Client: Which surface of the target, a phage protein, does this nanobody cover? Here are the sequences.

Target: MSDQKIDYFDGIRDHFSQLDTQIIEVPEWGLVGDKAIYCKPFNMLEKQKIFKGATNTDLIVLIDVIIEKALTKDGDKMFNATHILAFKTKADTNVIADVATKIMGTGNKDIEDNKKN

Starting nanobody: QVQLVESGGGSAQPGGSLRLSCAVSGSSSAPFLMGWFRQAPGKQRELVAAIIPELGYENYADSVKGRFTISRDNGWNTVYLQSNSLKPEDSAVYYCNVLGQIRPGSPLQEYWGQGTQVTVSS

Predicted complex (target, then binder):
């Protein structure tokens, strides 16, 4: 049996894997150097998960961005859903906003016609 | 339909100033976020400044703090970036950005302008 089958999706995966990883330091949380936040550009599923059903006043979106996107240097999720209450009650809102906005601003490079009007 | 149109870009000398404007059409309420991002050739797009209306909070990149000021009109139809003490490293295409639910029941979506070039001579 041949185990060599063309996977036409290989180029799509390779292109996405080569997109730059952003490093975000958060000194207020001690997340500097090797402990900094690593993030990759959003994929469509992440955007749908975070933004679908959200309103202009749902500040929880800021926390959802961090939980979904913040990675360790090794590529593991840094946070998870059990941290939501702690973010809401024990973290400085301005620092949350700063981090989430930086993550949101790392949009994909121009690989598609998404910005054409 | 939401449209964002940037203006006010151009050339400046080091130490000079430019005022960028972004006209936002098709929306009548405060969005989740509005702001300015920039992208220099070969670099990722990066945050410059943002307003989150519900927080009343203005966020700035470290590289522009004290030099740039974001503001908006009372109707949320225009967002401004006052860019003072310009440096050659500020040269980039500047993009206006809105993250917002434009109509009740609509998803929260990102909208981007076409960009305006800022060039600071070296």
């Amino acid at each position: 049996m041949s185990d060599q089958k063309i996977d036409y999706f290989d180029g799509i995966r390779d292109h996405f894997s080569q997109l730059d990883t952003q490093i975000i330091e958060v000194p207020e949380w001690g997340l500097v150097g090797d402990k900094a936040i690593y993030c990759k550009p959003f994929n469509m599923l992440e955007k749908q998960k975070i933004f679908k059903g959200a309103t202009n006043t749902d500040l929880i979106v800021l926390i959802d961005v961090i939980i979904e996107k913040a990675l360790t240097k090794d590529g593991d999720k840094m946070f998870n859903a059990t941290h939501i209450l702690a973010f809401k009650t024990k973290a400085d809102t301005n620092v949350i906003a700063d981090v989430a906005t930086k993550i949101m601003g790392t949009g994909n490079k121009d690989i598609e016609d998404n910005k054409k009007n | 339909q939401v449209q964002l149109v940037e203006s006010g870009g151009g050339s400046a000398q080091p130490g000079g100033s430019l005022r960028l404007s972004c006209a936002v059409s098709g929306s009548s309420s405060a969005p989740f976020l509005m702001g300015w991002f920039r992208q220099a050739p070969g670099k990722q797009r990066e945050l410059v400044a943002a307003i989150i209306p519900e927080l009343g909070y203005e966020n700035y990149a470290d590289s522009v703090k004290g030099r740039f000021t974001i503001s908006r009109d009372n109707g949320w139809n225009t967002v401004y970036l006052q860019s003072n003490s310009l440096k050659p490293e500020d040269s980039a295409v500047y993009y206006c950005n809105v993250l917002g639910q434009i109509r009740p029941g609509s998803p929260l979506q990102e909208y981007w302008g076409q960009g305006t070039q800022v060039t600071v001579s070296s």

Consultant: It covers a mostly helical face: the target's K47 and F51, the loop from A54 to D58, the hydrophobic L59, V61 and L62, and a helical stretch from T93 to G105. Numbering is sequential along each chain, with no antibody scheme. All structures and binding outcomes here are computed rather than measured.

Client: The first step is G100L in the binder's CDR3, where the glycine only grazes the target's N56. Does it undermine what the starting design does well?

Consultant: Yes, predicted binding falls sharply. Leucine gets no better hold on N56, while the binder's F32 loses its backbone hydrogen bond to N56 and its L47 leaves the target's T101. The added bulk probably disturbs neighbouring loops.

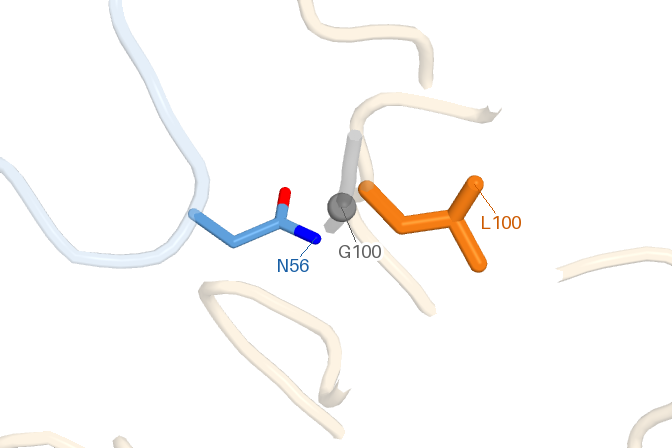
G100L beside the target's N56, with the old side chain gray, the new one orange and target residues blue. Throughout, dashed lines are the polar contacts of just the one model drawn; the discussion ignores those that don't recur across predictions.

Client: Next is A30P/L108F. In CDR1, A30 hydrogen-bonds through its backbone to the target's N56; in CDR3, L108 lies against the target's F51, A54 and N56. Is the pair favourable or unfavourable?

Consultant: Favourable in the prediction, so it becomes the current lead. The pose shifts: P30 keeps the backbone bond, F108 meets F51, A54, T55 and V61, and the binder's F32 reaches the target's L59. Proline may stiffen CDR1 and the ring may cover more hydrophobic surface, but neither edit can take the credit alone.

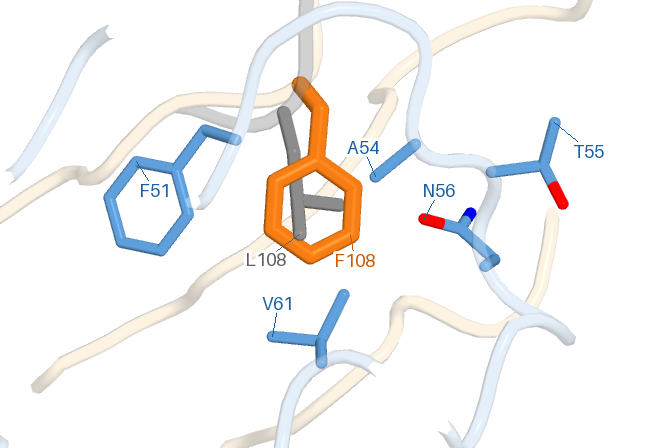
L108F with the target's F51, A54, T55, N56 and V61.

Client: The binder's Q101, in CDR3, touches the target's T55 and hydrogen-bonds to N56 through both backbone and side chain. Would Q101R outcompete the current lead?

Consultant: No, it is predicted to lose heavily, and no reliable bound arrangement emerges. Arginine is longer and charged, so it probably cannot reproduce the amide's fit against the target's backbone.

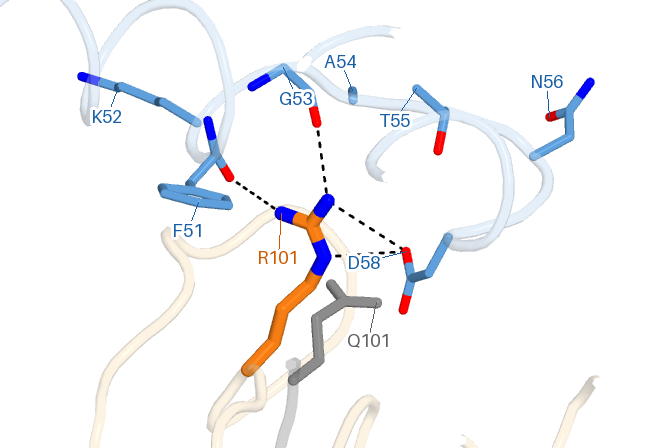
Q101R by the target's stretch from F51 to N56, plus D58.

Client: L99, also in CDR3, rests against the target's F51 and M104. Is binding lost with L99M?

Consultant: No, predicted binding is about preserved. Methionine reaches the same partners, plausibly because it is similarly sized and hydrophobic, though the binder's F108 slips off the target's V61. With no clear gain, L99 stays.

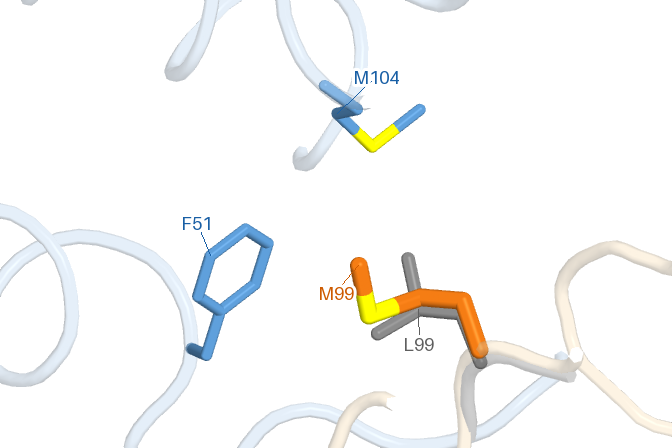
L99M with the target's F51 and M104.

Client: In CDR2, N59 hydrogen-bonds to the target's D98 and T101. Does N59H hurt or help?

Consultant: It helps predicted binding and joins A30P/L108F in the current lead. Histidine keeps a hydrogen bond to D98 and lies against T101 and K102. The binder's L47 gains the target's G105, although its L33 and R45 lose contact with T101 and G107 respectively. The ring likely offers the helix more surface while remaining a polar partner for the aspartate.

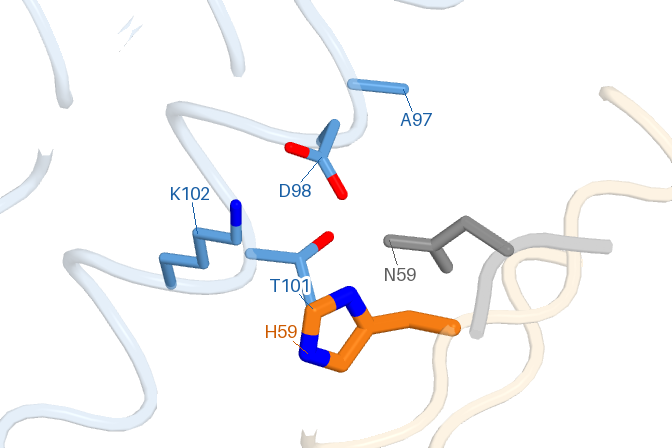
N59H with the target's A97, D98, T101 and K102.

Client: A50, in CDR2, just brushes the target's T101. Does A50Q undermine the current lead?

Consultant: Yes, the model has it binding less well. Glutamine makes no more of T101, while framework L47 loses the target's T101 and G105, and framework Q44 loses its D20. The longer side chain may push the framework away.

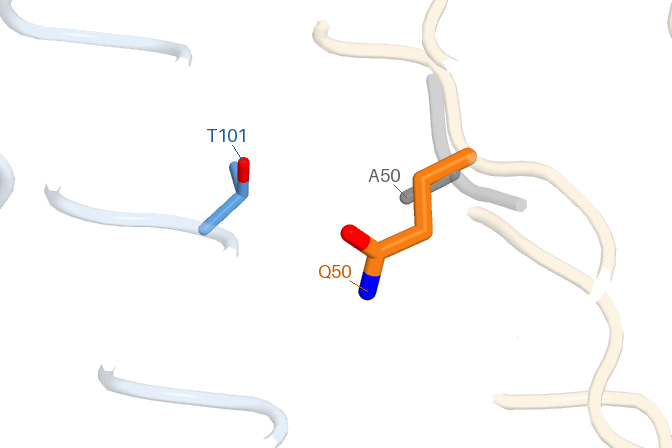
A50Q near the target's T101.

Client: What about G100M/Q101Y? The binder's G100 grazes the target's N56, and Q101 touches T55 and hydrogen-bonds to N56. Favourable or unfavourable?

Consultant: Strongly unfavourable, by prediction. Tyrosine hydrogen-bonds to the target's backbone at F51, G53 and A54, yet methionine adds nothing and the binder's F32 loses its backbone bond to N56. That bond also vanished with G100L, which makes bulk at 100 a suspect, though tyrosine may share the blame. New hydrogen bonds do not guarantee a better design.

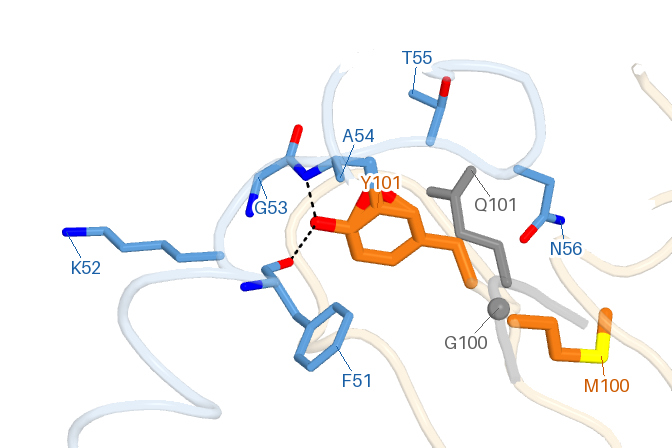
G100M/Q101Y along the target's stretch from F51 to N56.

Client: The binder's F108 covers the target's F51, A54 and T55. Would F108I outcompete the current lead?

Consultant: No, it would be expected to lose. Isoleucine keeps F51 and A54 but misses T55. The binder's F32 trades the target's L59 for M104, and its R45 picks up N108. A broad ring seems to span this patch better than a short, branched side chain.

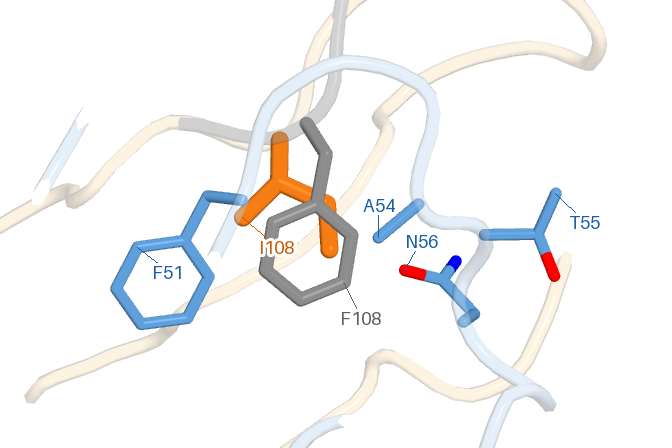
F108I with the target's F51, A54, T55 and N56.

Client: In CDR3, L99 touches the target's F51 and G100 skims N56. Is binding lost with L99F/G100L?

Consultant: Yes, predicted binding declines steeply, with no dependable placement on the target. G100L was already very costly in the starting design, so this says little about phenylalanine at 99.

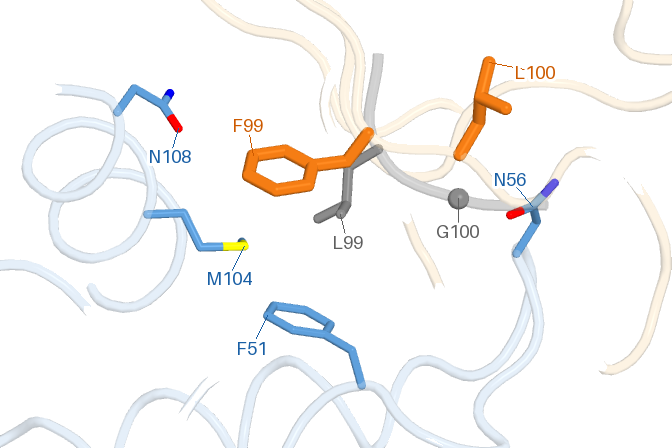
L99F/G100L with the target's F51, N56, M104 and N108.

Client: L55, in CDR2, sits against the target's L59 and T93. Does L55S hurt or help?

Consultant: It hurts badly in the model. Serine keeps L59 but loses T93, the pose shifts, and the binder's Q44 and L47 come off the target's D20 and T101. Leucine probably braces the binder between the two helices, a job for which serine is too small and polar.

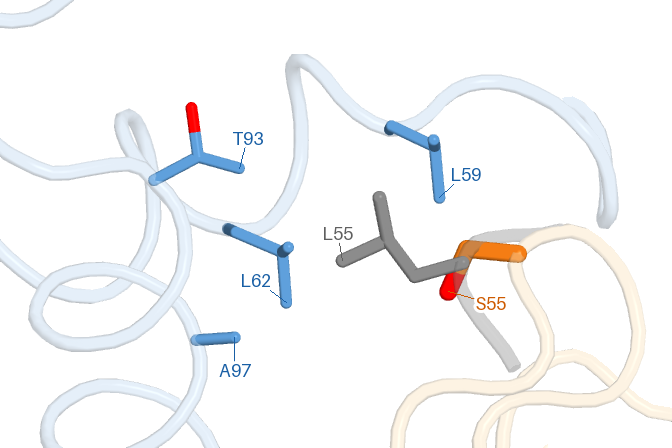
L55S with the target's L59, L62, T93 and A97.

Client: Now F108M/E110K, both in CDR3. F108 covers the target's F51, A54 and T55, and E110 forms a salt bridge with its K47. Does this undermine the current lead?

Consultant: Yes, computed binding is weaker. Methionine keeps the ring's partners, but lysine exchanges the salt bridge for a hydrogen bond to the backbone of the target's M104, and the binder's F32 loses its bond to N56. Reversing the charge near K47 is a plausible cause, though the edits are not separated.

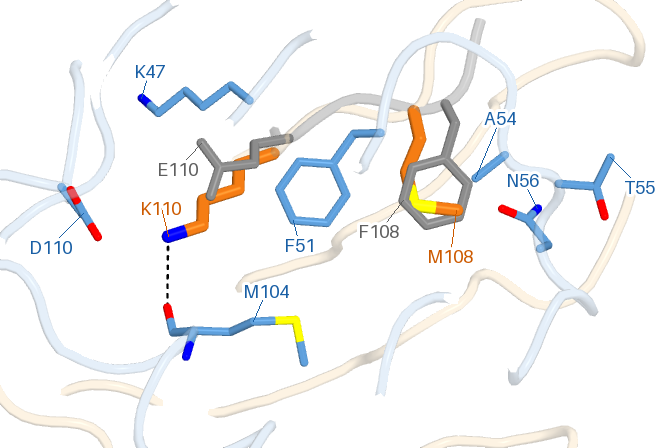
F108M/E110K with target residues including K47, F51, A54, T55 and M104.

Client: Y57, in CDR2, lies against the target's A97 and D98 and hydrogen-bonds to D98, while the binder's L99 touches F51. Is Y57F/L99I favourable or unfavourable?

Consultant: Unfavourable, the predictions say. Phenylalanine meets N94 and A97 but has no hydroxyl for D98. Isoleucine touches F51 and M104, and the binder's L47 loses the target's G105. The missing hydrogen bond may explain the drop, but isoleucine could contribute.

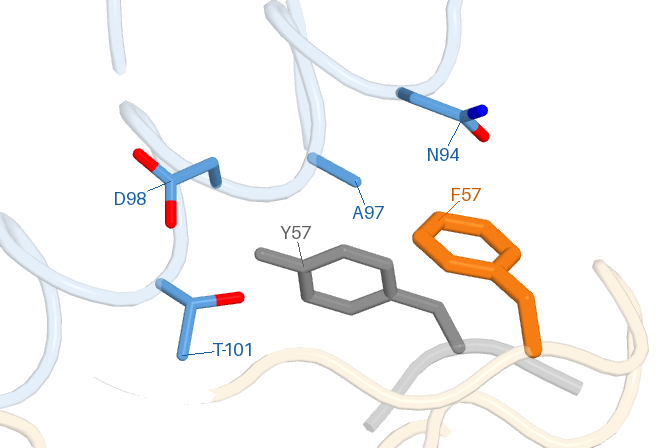
Y57F with the target's N94, A97, D98 and T101.

Client: F32, in CDR1, nestles among the target's N56, L59, V61 and L62, with a backbone bond to N56. The binder's F108 covers F51, A54 and T55. Would F32L/F108L outcompete the current lead?

Consultant: No, it is expected to lose by a wide margin. L32 touches T57, V61 and L62 but gives up N56 and L59. L108 touches F51, A54 and V61 and forms a backbone bond with F51, while the binder's Q44 and L47 lose the target's D20 and T101. Staying hydrophobic seems insufficient when both rings go.

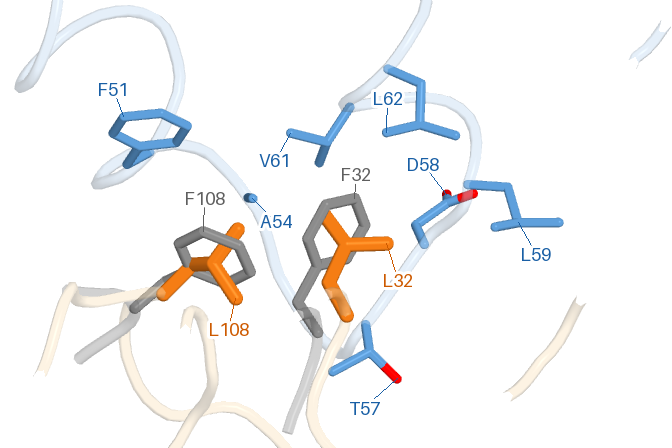
F32L/F108L with the target's F51, A54, T57, D58, L59, V61 and L62.

Client: The binder's Y57 holds the target's A97 and D98, and its E110 pairs with K47. Is binding lost with Y57L/E110R?

Consultant: Yes, it drops severely in the prediction, and the complex cannot be placed with confidence. Leucine offers D98 no hydrogen bond, and arginine brings a like charge toward K47. Either or both could be responsible.

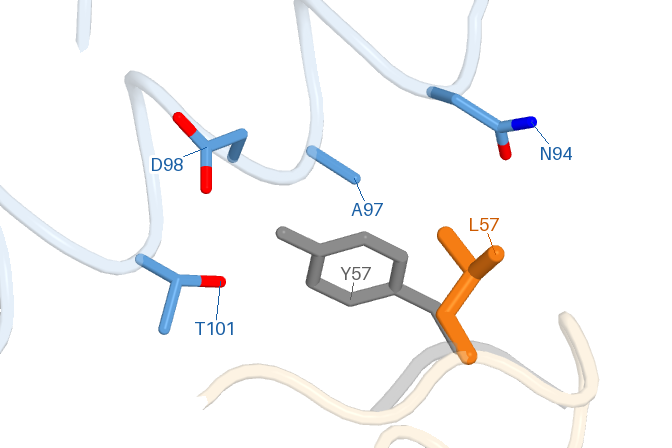
Y57L, laid onto the earlier design's pose, with the target's N94, A97, D98 and T101.

Client: Does F32N hurt or help, given that the binder's F32 sits among the target's N56, L59, V61 and L62?

Consultant: It greatly hurts predicted binding, leaving no trustworthy pose. This single edit shows that the position matters in its own right. A small amide presumably cannot replace a ring in that largely hydrophobic pocket.

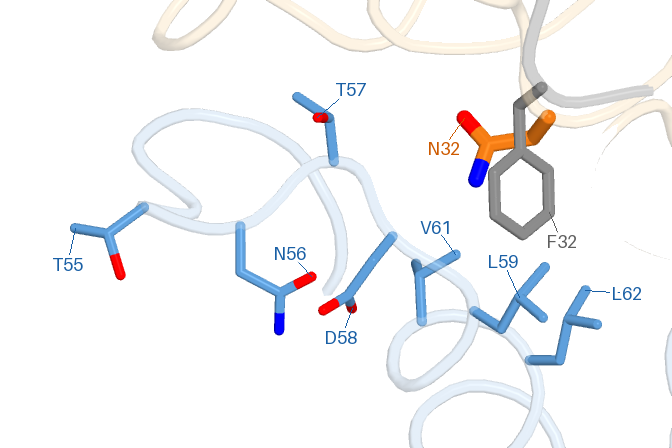
F32N with the target's stretch from T55 to L59, plus V61 and L62.

Client: Take F32A/A50Q, where the binder's F32 fills that pocket and A50 brushes the target's T101. Does it undermine the current lead?

Consultant: Yes, drastically in the model, which finds no convincing complex. A50Q alone cost less, so emptying the pocket with alanine probably adds to the damage.

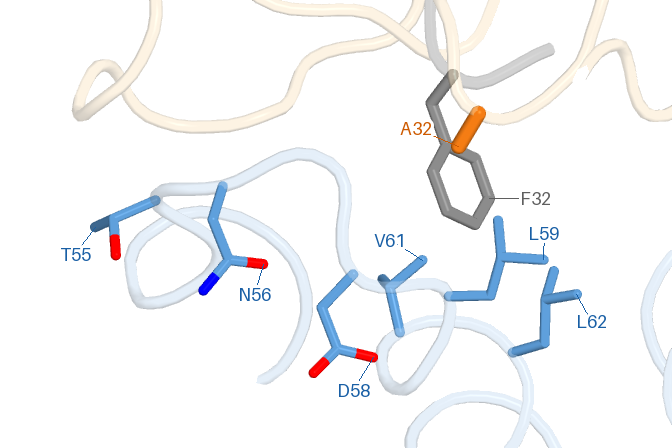
F32A with the target's T55, N56, D58, L59, V61 and L62.

Client: I52, in CDR2, leans on the target's L62. Is I52K favourable or unfavourable?

Consultant: It is predicted to be very unfavourable. Lysine leaves L62 and only skims N56 and L59. The binder's H59 loses the target's T101 and K102, and new contacts, such as the binder's L99 with M104, do not compensate. A charge is likely unwelcome against this hydrophobic surface.

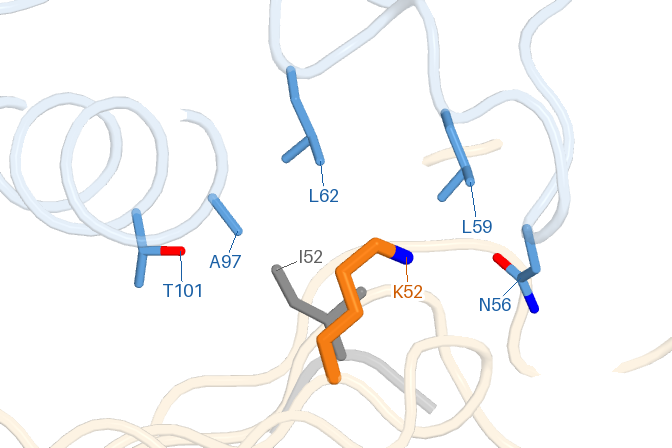
I52K with the target's N56, L59, L62, A97 and T101.

Client: The binder's Y57 lies along the target's A97 and hydrogen-bonds to D98. Would Y57D outcompete the current lead?

Consultant: No, it is predicted to fall far behind. Aspartate finds no stable partner, the pose shifts, and the binder's H59 and L47 lose contacts along that helix. Losing the ring and putting a negative charge near D98 probably both count against it.

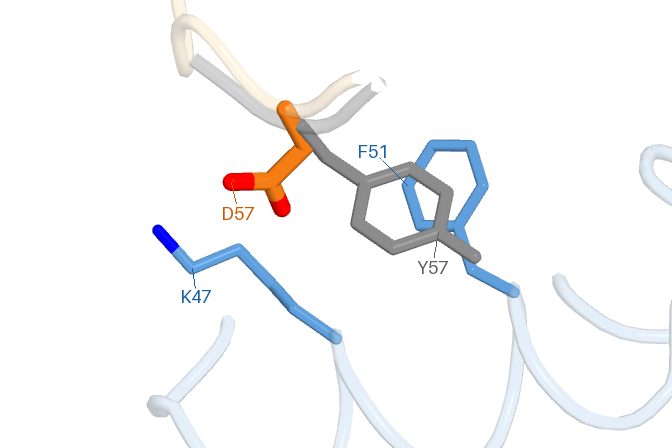
Y57D, with the old binder laid onto the new pose and the target's K47 and F51 drawn.

Client: Which design comes out best overall?

Consultant: The one carrying A30P/L108F/N59H. It is predicted to bind better than the start, with a confidently modelled interface.

Its sequence: QVQLVESGGGSAQPGGSLRLSCAVSGSSSPPFLMGWFRQAPGKQRELVAAIIPELGYEHYADSVKGRFTISRDNGWNTVYLQSNSLKPEDSAVYYCNVLGQIRPGSPFQEYWGQGTQVTVSS

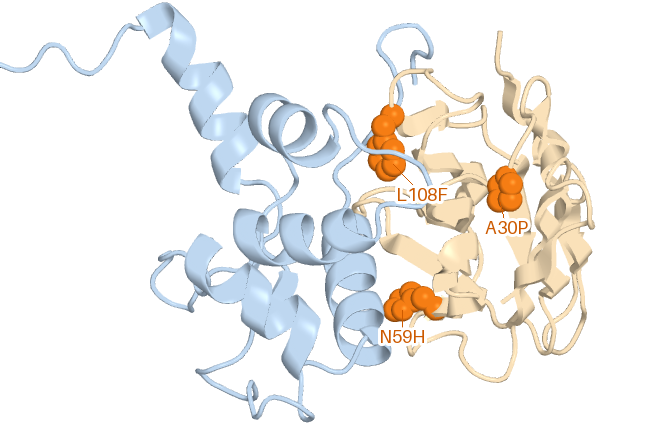
The whole final complex, with the target pale blue, the binder pale orange and side chains that differ from the start as orange spheres.

Client: So what does this target want from a binder?

Consultant: The predictions favour a hydrophobic centre: the binder's F32 in the pocket formed by the target's L59, V61 and L62, with I52 and L55 alongside. They prefer an aromatic ring at binder position 108 over the target's F51, and leucine or methionine at 99.

Around that centre, they favour well-matched polar partners. The binder's Q101 and the backbones of P30 and F32 hold the target's N56, while its Y57 and H59 hydrogen-bond to D98. The binder's E110 pairs with the target's K47, although its value is inferred only from combined edits.

On the binder, they disfavour added bulk at 50 and 100, smaller side chains at 32 and 55, positive charge at 52, 101 and probably 110, and negative charge at 57.